Target, a cyanovirin-N family protein from an unclassified Rutstroemia: MSFHASAQDITLQSADRLHLLTANLRKMDGTYSISQLNLDTCIGNNDGNFEWGGENFSHSMPLGEVELVFEGDDHQPILHAFLKKMDGERKEARINLAERIGNEDGKFVFSRLVLFIFV

Starting binder, a nanobody: DVQLVESGGGLVHPGGSLRLSCAASGRTSSIISMGWFRQAPGKDREFVAAIMIALGITYYADSVQGRFTISRDNDKNSVYLQMNSLKPEDTAVYYCAAAIGSTVEDSEDDYDYWGRGTQVTVSS

The two are predicted to dock like this:
């Protein structure tokens, strides 16, 4: 399910206020397809923390204050930002994109947890 | 919400050209891919072309490769389909489609919004 083991050139691209996870994803036939995922469609902000299944996390931070870093021996793709808490202060937040973002035949997919996702 | 309105269809002789337009309105900043599909009478709707909005990368069905060109006008939130060397087999209703989550290519189930279609007829 996780995309990073079957992906090349993983980047975060910002264009016109979009925050696009970008990679060359391996297809079932062994060829690669460049794909992008709008992270604001599947990640939100819960009191200064990234939240899977929410939306519009980037609306809670200054423009351009998000970065993608790679950590550990297998280069886990970590999203890093400073998110606005309910009290107005900002908090450093981190989320491992490999947790819920997968590669389905060369296309990014968001994997919803069964217990939370009914729609 | 996103609304898509196609235009530019019509009647043309074989070998001729048409340019289709798809104007997007509403929450257009969320659109990440746009594409064209077509449906001839009695046939399933089939993929024609797609473009990844941010990167400008394009995809084409084999049957139109080299004859059709998809492009984007960022200033007007519109995409175009330039159709050259038209054949009677290109006769169909052409639909514009848009996706907002991830970039998509030729799978119609992956597109979130659809226009109402515009008729293209290629006949003598």
């Amino acid at each position: 399910m996780s995309f990073h083991a079957s992906a090349q050139d993983i980047t975060l691209q910002s264009a016109d206020r979009l925050h696009l996870l970008t990679a060359n994803l391996r297809k079932m036939d062994g060829t690669y397809s460049i794909s992008q995922l709008n992270l604001d469609t599947c990640i939100g902000n819960n009191d200064g923390n990234f939240e899977w299944g929410g939306e519009n996390f980037s609306h809670s931070m200054p423009l351009g204050e998000v970065e993608l870093v790679f950590e550990g021996d297998d280069h886990q793709p970590i999203l890093h930002a400073f998110l606005k808490k309910m009290d107005g202060e900002r908090k450093e937040a981190r989320i491992n994109l490999a947790e819920r973002i997968g590669n389905e035949d060369g296309k990014f997919v968001f994997s919803r947890l069964v217990l939370f996702i009914f729609v | 919400d996103v609304q898509l309105v196609e235009s530019g269809g019509g009647l043309v002789h074989p070998g001729g050209s048409l340019r289709l337009s798809c104007a997007a309105s509403g929450r257009t900043s969320s659109i990440i891919s746009m594409g064209w599909f077509r449906q001839a009478p009695g046939k399933d709707r089939e993929f024609v072309a797609a473009i990844m909005i941010a990167l400008g990368i394009t995809y084409y069905a084999d049957s139109v490769q080299g004859r059709f060109t998809i492009s984007r006008d960022n200033d007007k939130n519109s995409v175009y389909l330039q159709m050259n060397s038209l054949k009677p087999e290109d006769t169909a209703v052409y639909y514009c489609a848009a996706a907002i989550g991830s970039t998509v290519e030729d799978s119609e189930d992956d597109y979130d919004y659809w226009g109402r279609g515009t008729q293209v007829t290629v006949s003598s």

The site lies mainly on target strands, including the stretch from Ser33 to Asn38. The nanobody begins with Ile32 (CDR1), Met52 and Leu55 (CDR2) against this surface, and CDR3 hydrogen-bonded to the backbone of target Gln36 and Asn38. Numbering is sequential along each chain, not an antibody scheme.

Every structure and outcome here is computed, and none is measured. Each round changes binder residues in the best design so far, called the reference.

Q: In CDR3, Val104 grazes target Lys107, and Asp109 has no steady contact. Is Val104Ser/Asp109Ser predicted to harm binding?

A: No, it is advantageous and becomes the reference. Ser104 lightly touches target Ser33 to Ser35, Gly106 and Lys107, while Ser109 stays clear. Binder Glu105 and Ser107 gain contacts, though Ser102 lets go of target Phe108. A smaller residue at 104 may let the loop settle, but neither change is tested alone.

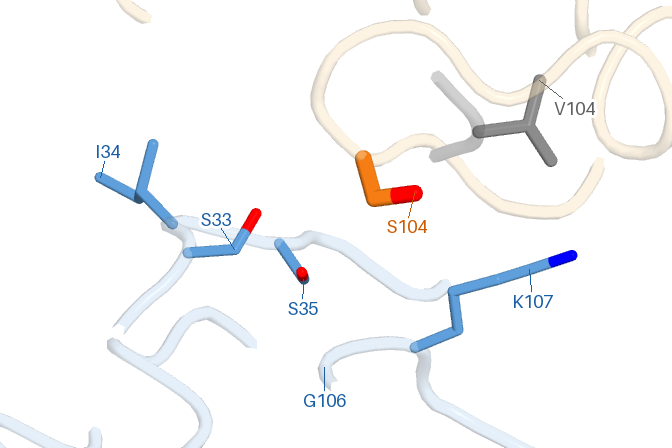
Val104Ser beside target Ser33 to Ser35, Gly106 and Lys107, with the old side chain gray, the new one orange and target residues blue. The close-ups each come from a single predicted structure, whose polar contacts are dashed; the text counts only contacts that most of the models share.

Q: Binder Ser102 rests against target Leu37. What does Ser102Asp do to predicted affinity?

A: It reduces it sharply, and no reliable pose emerges. A likely reason is the cost of burying a charge beside hydrophobic target Leu37 and Phe108.

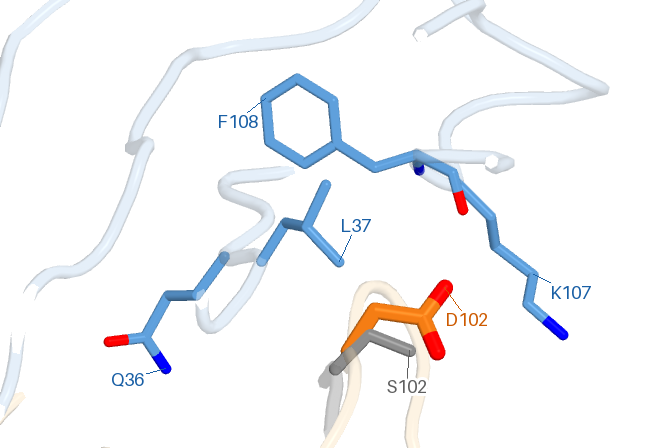
Ser102Asp with target Gln36, Leu37, Lys107 and Phe108.

Q: Binder Ile32 lies on target Leu18 and Leu20, and Thr103 pairs backbones with target Gln36 and leans on it. After Ile32Pro/Thr103Trp, does modelled binding go down?

A: Yes, a long way. Pro32 keeps both leucines, and Trp103 keeps the backbone bond and reaches target Ile34. However, binder Leu55, Ser102 and Glu105 lose their packing, perhaps because the large ring displaces its neighbours.

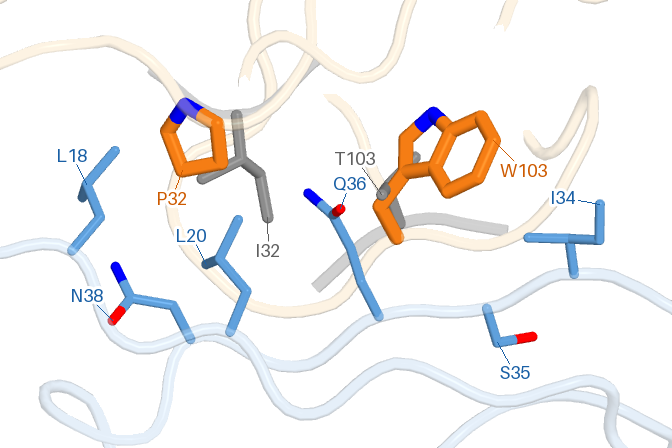
Ile32Pro/Thr103Trp with target Leu18, Leu20, Ile34 and Gln36.

Q: Binder Ser29 brushes target Leu18, and Ser107 sits against target Lys107. What is the call on Ser29Gly/Ser107Arg: keep, cut or indifferent?

A: Indifferent; predicted binding is flat, so the reference stays. Arg107 forms a salt bridge with target Asp105, while binder Thr103 stops packing on target Gln36. Exposed charge pairs compete with water, which may limit their worth.

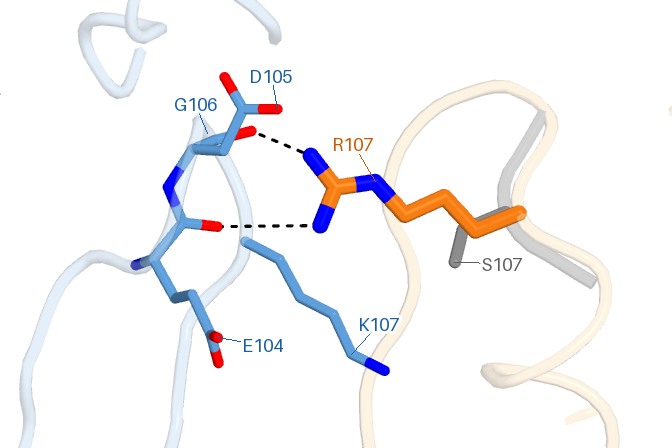
Ser107Arg near target Glu104, Asp105, Gly106 and Lys107.

Q: Binder Gly101 pairs backbones with target Asn38, and Ser104 skims target Ser33 to Ser35, Gly106 and Lys107. Would Gly101Asn/Ser104Trp make the binder better?

A: Probably not; it looks far worse, with no dependable pose. Tryptophan may be too large for the space at 104, though Asn101 could also contribute.

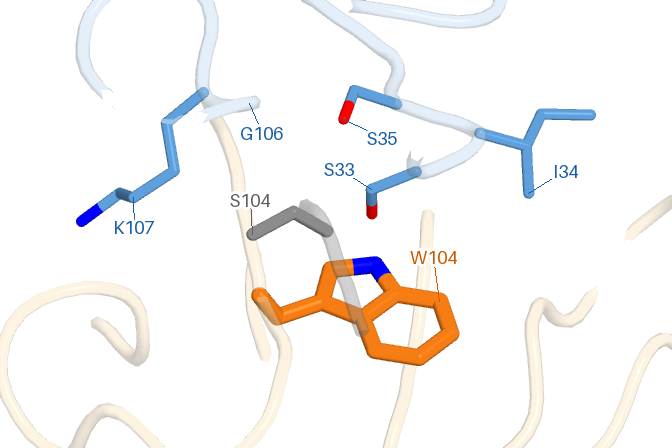
Ser104Trp laid onto the earlier pose, beside target Ser33 to Ser35, Gly106 and Lys107.

Q: In CDR2, Ala54 only just reaches target Ala15, Leu20 and Gln36. Is Ala54Val deleterious to predicted binding?

A: No, it helps, and the reference now carries it. Val54 packs against target Ala15 and Leu20. Its extra methyl groups probably cover a hydrophobic patch that alanine is too short to fill.

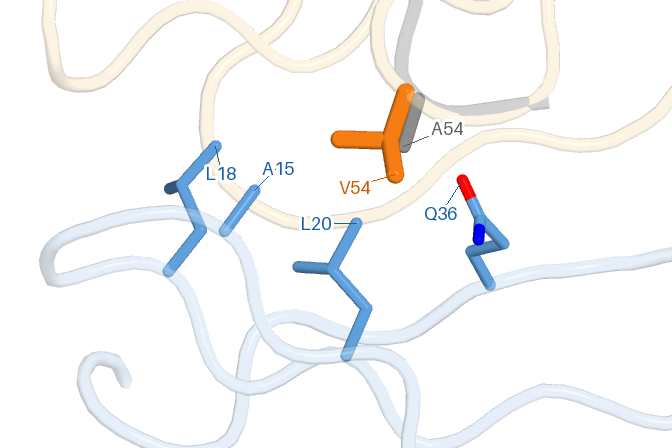
Ala54Val with target Ala15, Leu18, Leu20 and Gln36.

Q: Binder Glu105 forms a salt bridge with target Lys27 and rests on target Ser33, while Asp106 has no steady partner. What does Glu105Asp/Asp106Met do to computed affinity?

A: It leaves it about the same. The shorter Asp105 merely grazes target Lys27 and Lys107, and Met106 finds no lasting contact. That salt bridge seems dispensable here.

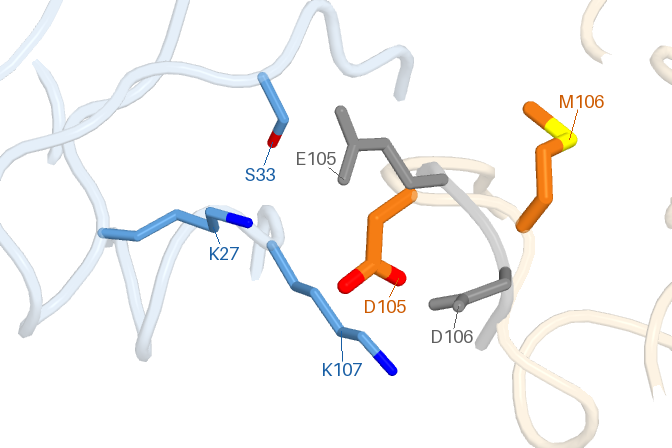
Glu105Asp/Asp106Met near target Lys27, Ser33 and Lys107.

Q: Binder Ile32 still covers target Leu18 and Leu20, and Ser104 lightly touches target Ile34, Ser35, Gly106 and Lys107. Does predicted binding fall after Ile32Pro/Ser104Gln?

A: No, it stays level. Pro32 keeps the leucines and adds target Gln36 and Asn38. Gln104 hydrogen-bonds to target Ser33 and the Gly106 backbone, but binder Val54 and Ser102 lose some packing. Since proline is tolerated here, tryptophan becomes the likelier culprit in Ile32Pro/Thr103Trp.

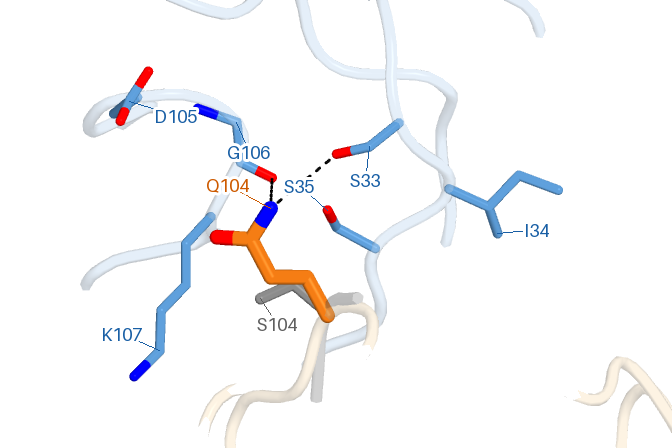
Ser104Gln with target Ser33, Ser35, Gly106 and Lys107.

Q: Binder Ile100 hydrogen-bonds to target Asn38 through its backbone. Ile100Leu: keep, cut or indifferent?

A: Indifferent; modelled binding hardly moves. Leu100 makes the same bond, as expected for a contact that does not use the side chain.

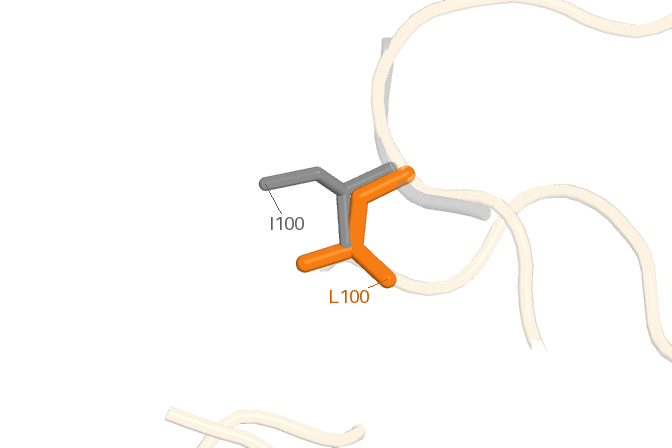
Ile100Leu, with no target residue close enough to be drawn.

Q: Binder Gly101 meets target Asn38 backbone to backbone. Would Gly101Ser improve the binder?

A: Probably not; it looks unchanged. Ser101 keeps the bond and reaches Thr41 in a target helix. There appears to be room for a side chain, although this small polar one adds little.

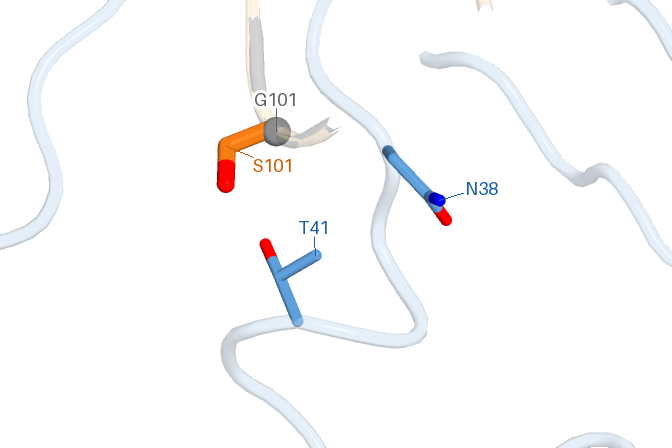
Gly101Ser with target Asn38 and Thr41.

Q: Binder Ser30 brushes target Leu18 and Asn38, and Gly101 has its backbone bond to Asn38. Is Ser30Val/Gly101Thr predicted to be harmful?

A: No, it is neutral. Val30 only grazes target Leu18. Thr101 keeps the bond and rests on target Thr41, suggesting that a branched side chain also fits.

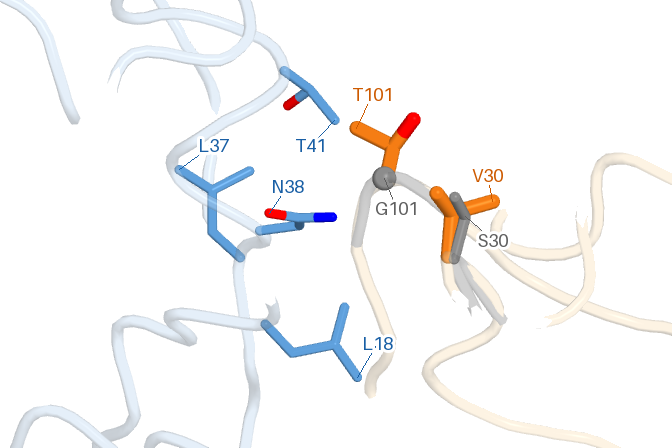
Ser30Val/Gly101Thr with target Leu18, Leu37, Asn38 and Thr41.

Q: Binder Leu55 lies against target Gln13 and Gln36, and Ser104 skims target Ile34, Ser35, Gly106 and Lys107. What does Leu55Gly/Ser104Thr do to predicted affinity?

A: It reduces it. Gly55 has no steady contact, while Thr104 hydrogen-bonds to target Ser35 and the Gly106 backbone. Losing the leucine's packing plausibly outweighs those bonds, though branching at 104 may also cost something.

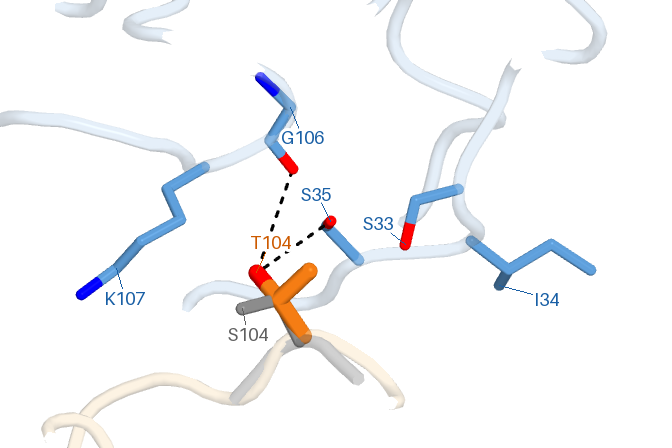
Ser104Thr with target Ser35, Gly106 and Lys107.

Q: Binder Ser104 has those same light contacts, and Ser107 touches and hydrogen-bonds to target Lys107. After Ser104Ile/Ser107Tyr, does computed binding go down?

A: Yes, steeply. Ile104 presses on target Ser33 and Gly106, and Tyr107 leaves the lysine to hydrogen-bond with target Asp105. Hydrophobic bulk may suit this polar spot poorly, but the two effects cannot be separated.

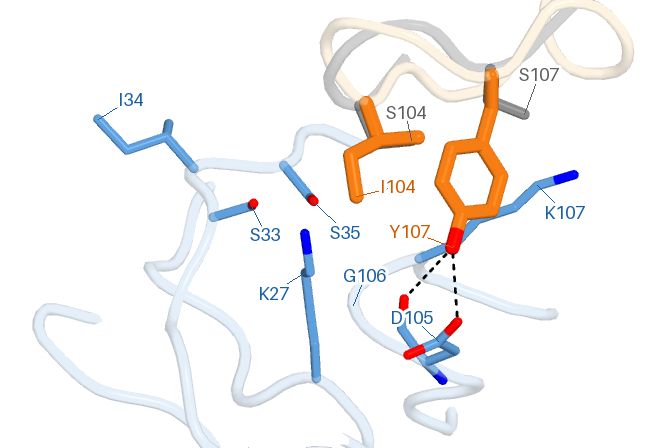
Ser104Ile/Ser107Tyr with target Ser33, Asp105, Gly106 and Lys107.

Q: Binder Ile31 grazes target Leu18, and Thr103 packs and pairs backbones with target Gln36. What is the call on Ile31Met/Thr103Ser?

A: Indifferent; predicted binding is flat. Met31 remains marginal, and Ser103 keeps the backbone pairing while trading packing for another hydrogen bond to Gln36. Threonine's methyl group seems unnecessary.

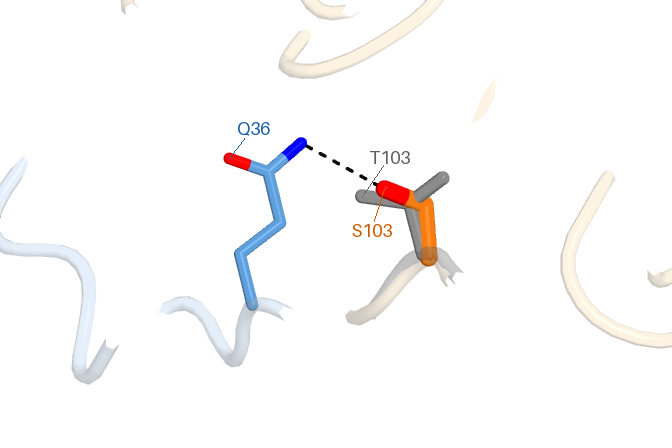
Thr103Ser with target Gln36.

Q: Binder Gly101 pairs with target Asn38, and Glu105 contacts target Lys27 and Ser33. Would Gly101Val/Glu105Asp make the binder better?

A: Probably, yes, and it becomes the reference. Val101 keeps the backbone bond and packs on target Thr41. Asp105 holds the Lys27 salt bridge and bonds to target Ser33 through its backbone, and binder Tyr59 gains a hydrogen bond to the target Ile34 backbone. Serine and threonine reach Thr41 without benefit, so a nonpolar contact may matter, but valine is never tested alone.

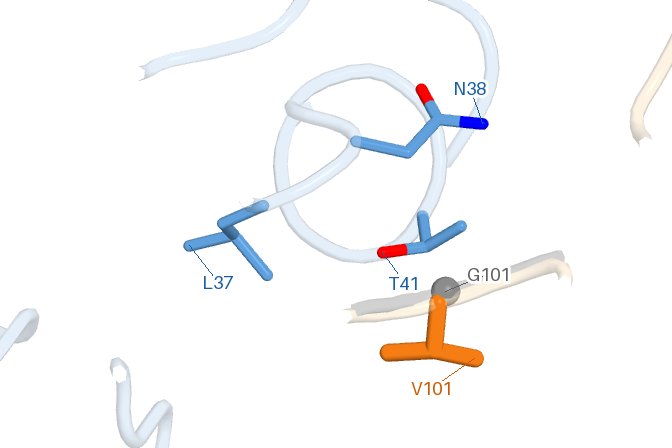
Gly101Val with target Leu37, Asn38 and Thr41.

Q: Binder Thr103 hydrogen-bonds to target Gln36, including backbone to backbone, while Ser109 and Asp110 just brush target Lys107. Is Thr103Ile/Ser109Asp/Asp110Gly predicted to be deleterious?

A: No, it is advantageous, and all three changes enter the reference. Ile103 keeps the backbone pairing, the restored Asp109 forms a salt bridge with target Lys107, and Gly110 stays peripheral. Binder Ser102 bonds to the target Phe108 backbone again, while CDR1 loses contacts with target Gln36. The charge pair may help, as may isoleucine's liking for extended backbones, but the credit is shared.

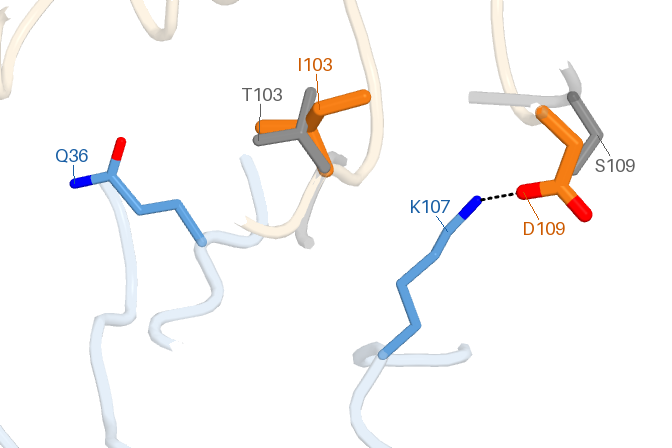
Thr103Ile and Ser109Asp with target Gln36 and Lys107.

Q: Binder Ser102 hydrogen-bonds to the target Phe108 backbone, and Asp109 pairs with target Lys107. What does Ser102Trp/Asp109Asn do to predicted affinity?

A: It reduces it greatly, and the pose shifts. Trp102 now lies on target Ile34 and Gln36, and Asn109 has only a backbone hydrogen bond to Lys107. Binder Met52, Val54 and Leu55 all lose packing. The ring probably cannot fit where serine sits, and the lost charge may add to the damage.

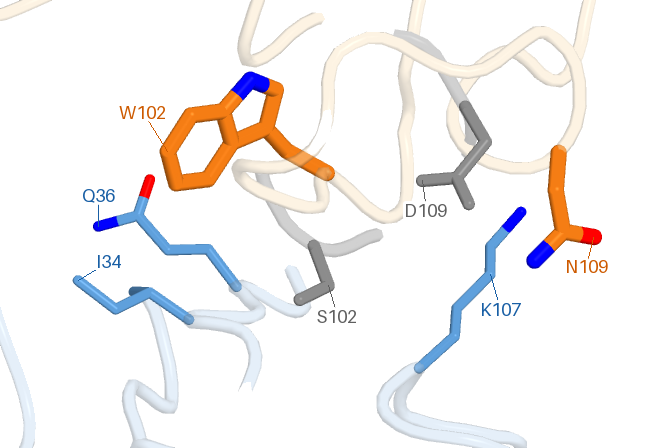
Ser102Trp/Asp109Asn with target Ile34, Gln36 and Lys107, the old binder laid onto the new pose.

The best design is therefore the reference reached with Thr103Ile/Ser109Asp/Asp110Gly. It has a confidently modelled interface and is predicted to bind far better than the start, from which it differs by Ala54Val/Gly101Val/Thr103Ile/Val104Ser/Glu105Asp/Asp110Gly.

Its sequence is: DVQLVESGGGLVHPGGSLRLSCAASGRTSSIISMGWFRQAPGKDREFVAAIMIVLGITYYADSVQGRFTISRDNDKNSVYLQMNSLKPEDTAVYYCAAAIVSISDDSEDGYDYWGRGTQVTVSS

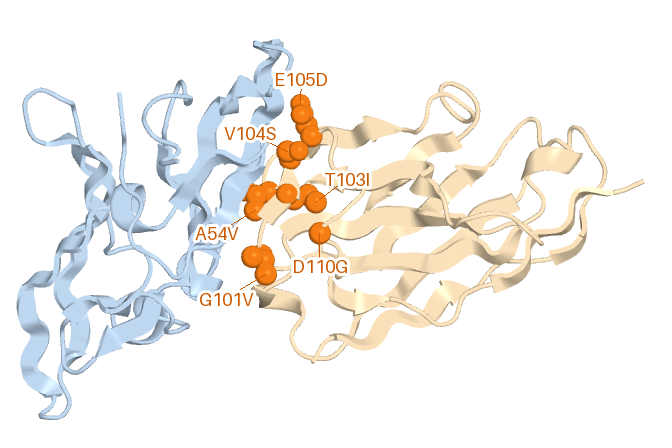
The whole final complex, target pale blue and binder pale orange, with side chains that differ from the start as orange spheres.

The predictions favor a CDR3 that follows the target strand, with backbone bonds from binder 100 and 101 to Asn38, 103 to Gln36, and 105 to Ile34. Along it, they favor valine at 101 against target Thr41, a small uncharged serine at 102 by the target Phe108 backbone, a moderately sized residue at 103, and serine at 104.

Beside this, they favor hydrophobic cover: binder Ile32 on target Leu18 and Leu20, Val54 on target Ala15 and Leu20, and Met52, Leu55 and Ile57 over target Ile34 and Gln36. Val54 is the only gain traced to a single change. Binder Asp106 and Asp109 meet target Lys27 and Lys107 in the final model, though salt bridges alone do not reliably help.

They disfavor aspartate at 102 and, on the evidence of paired changes, tryptophan at 102 to 104, isoleucine at 104 with tyrosine at 107, and removing the side chain of Leu55.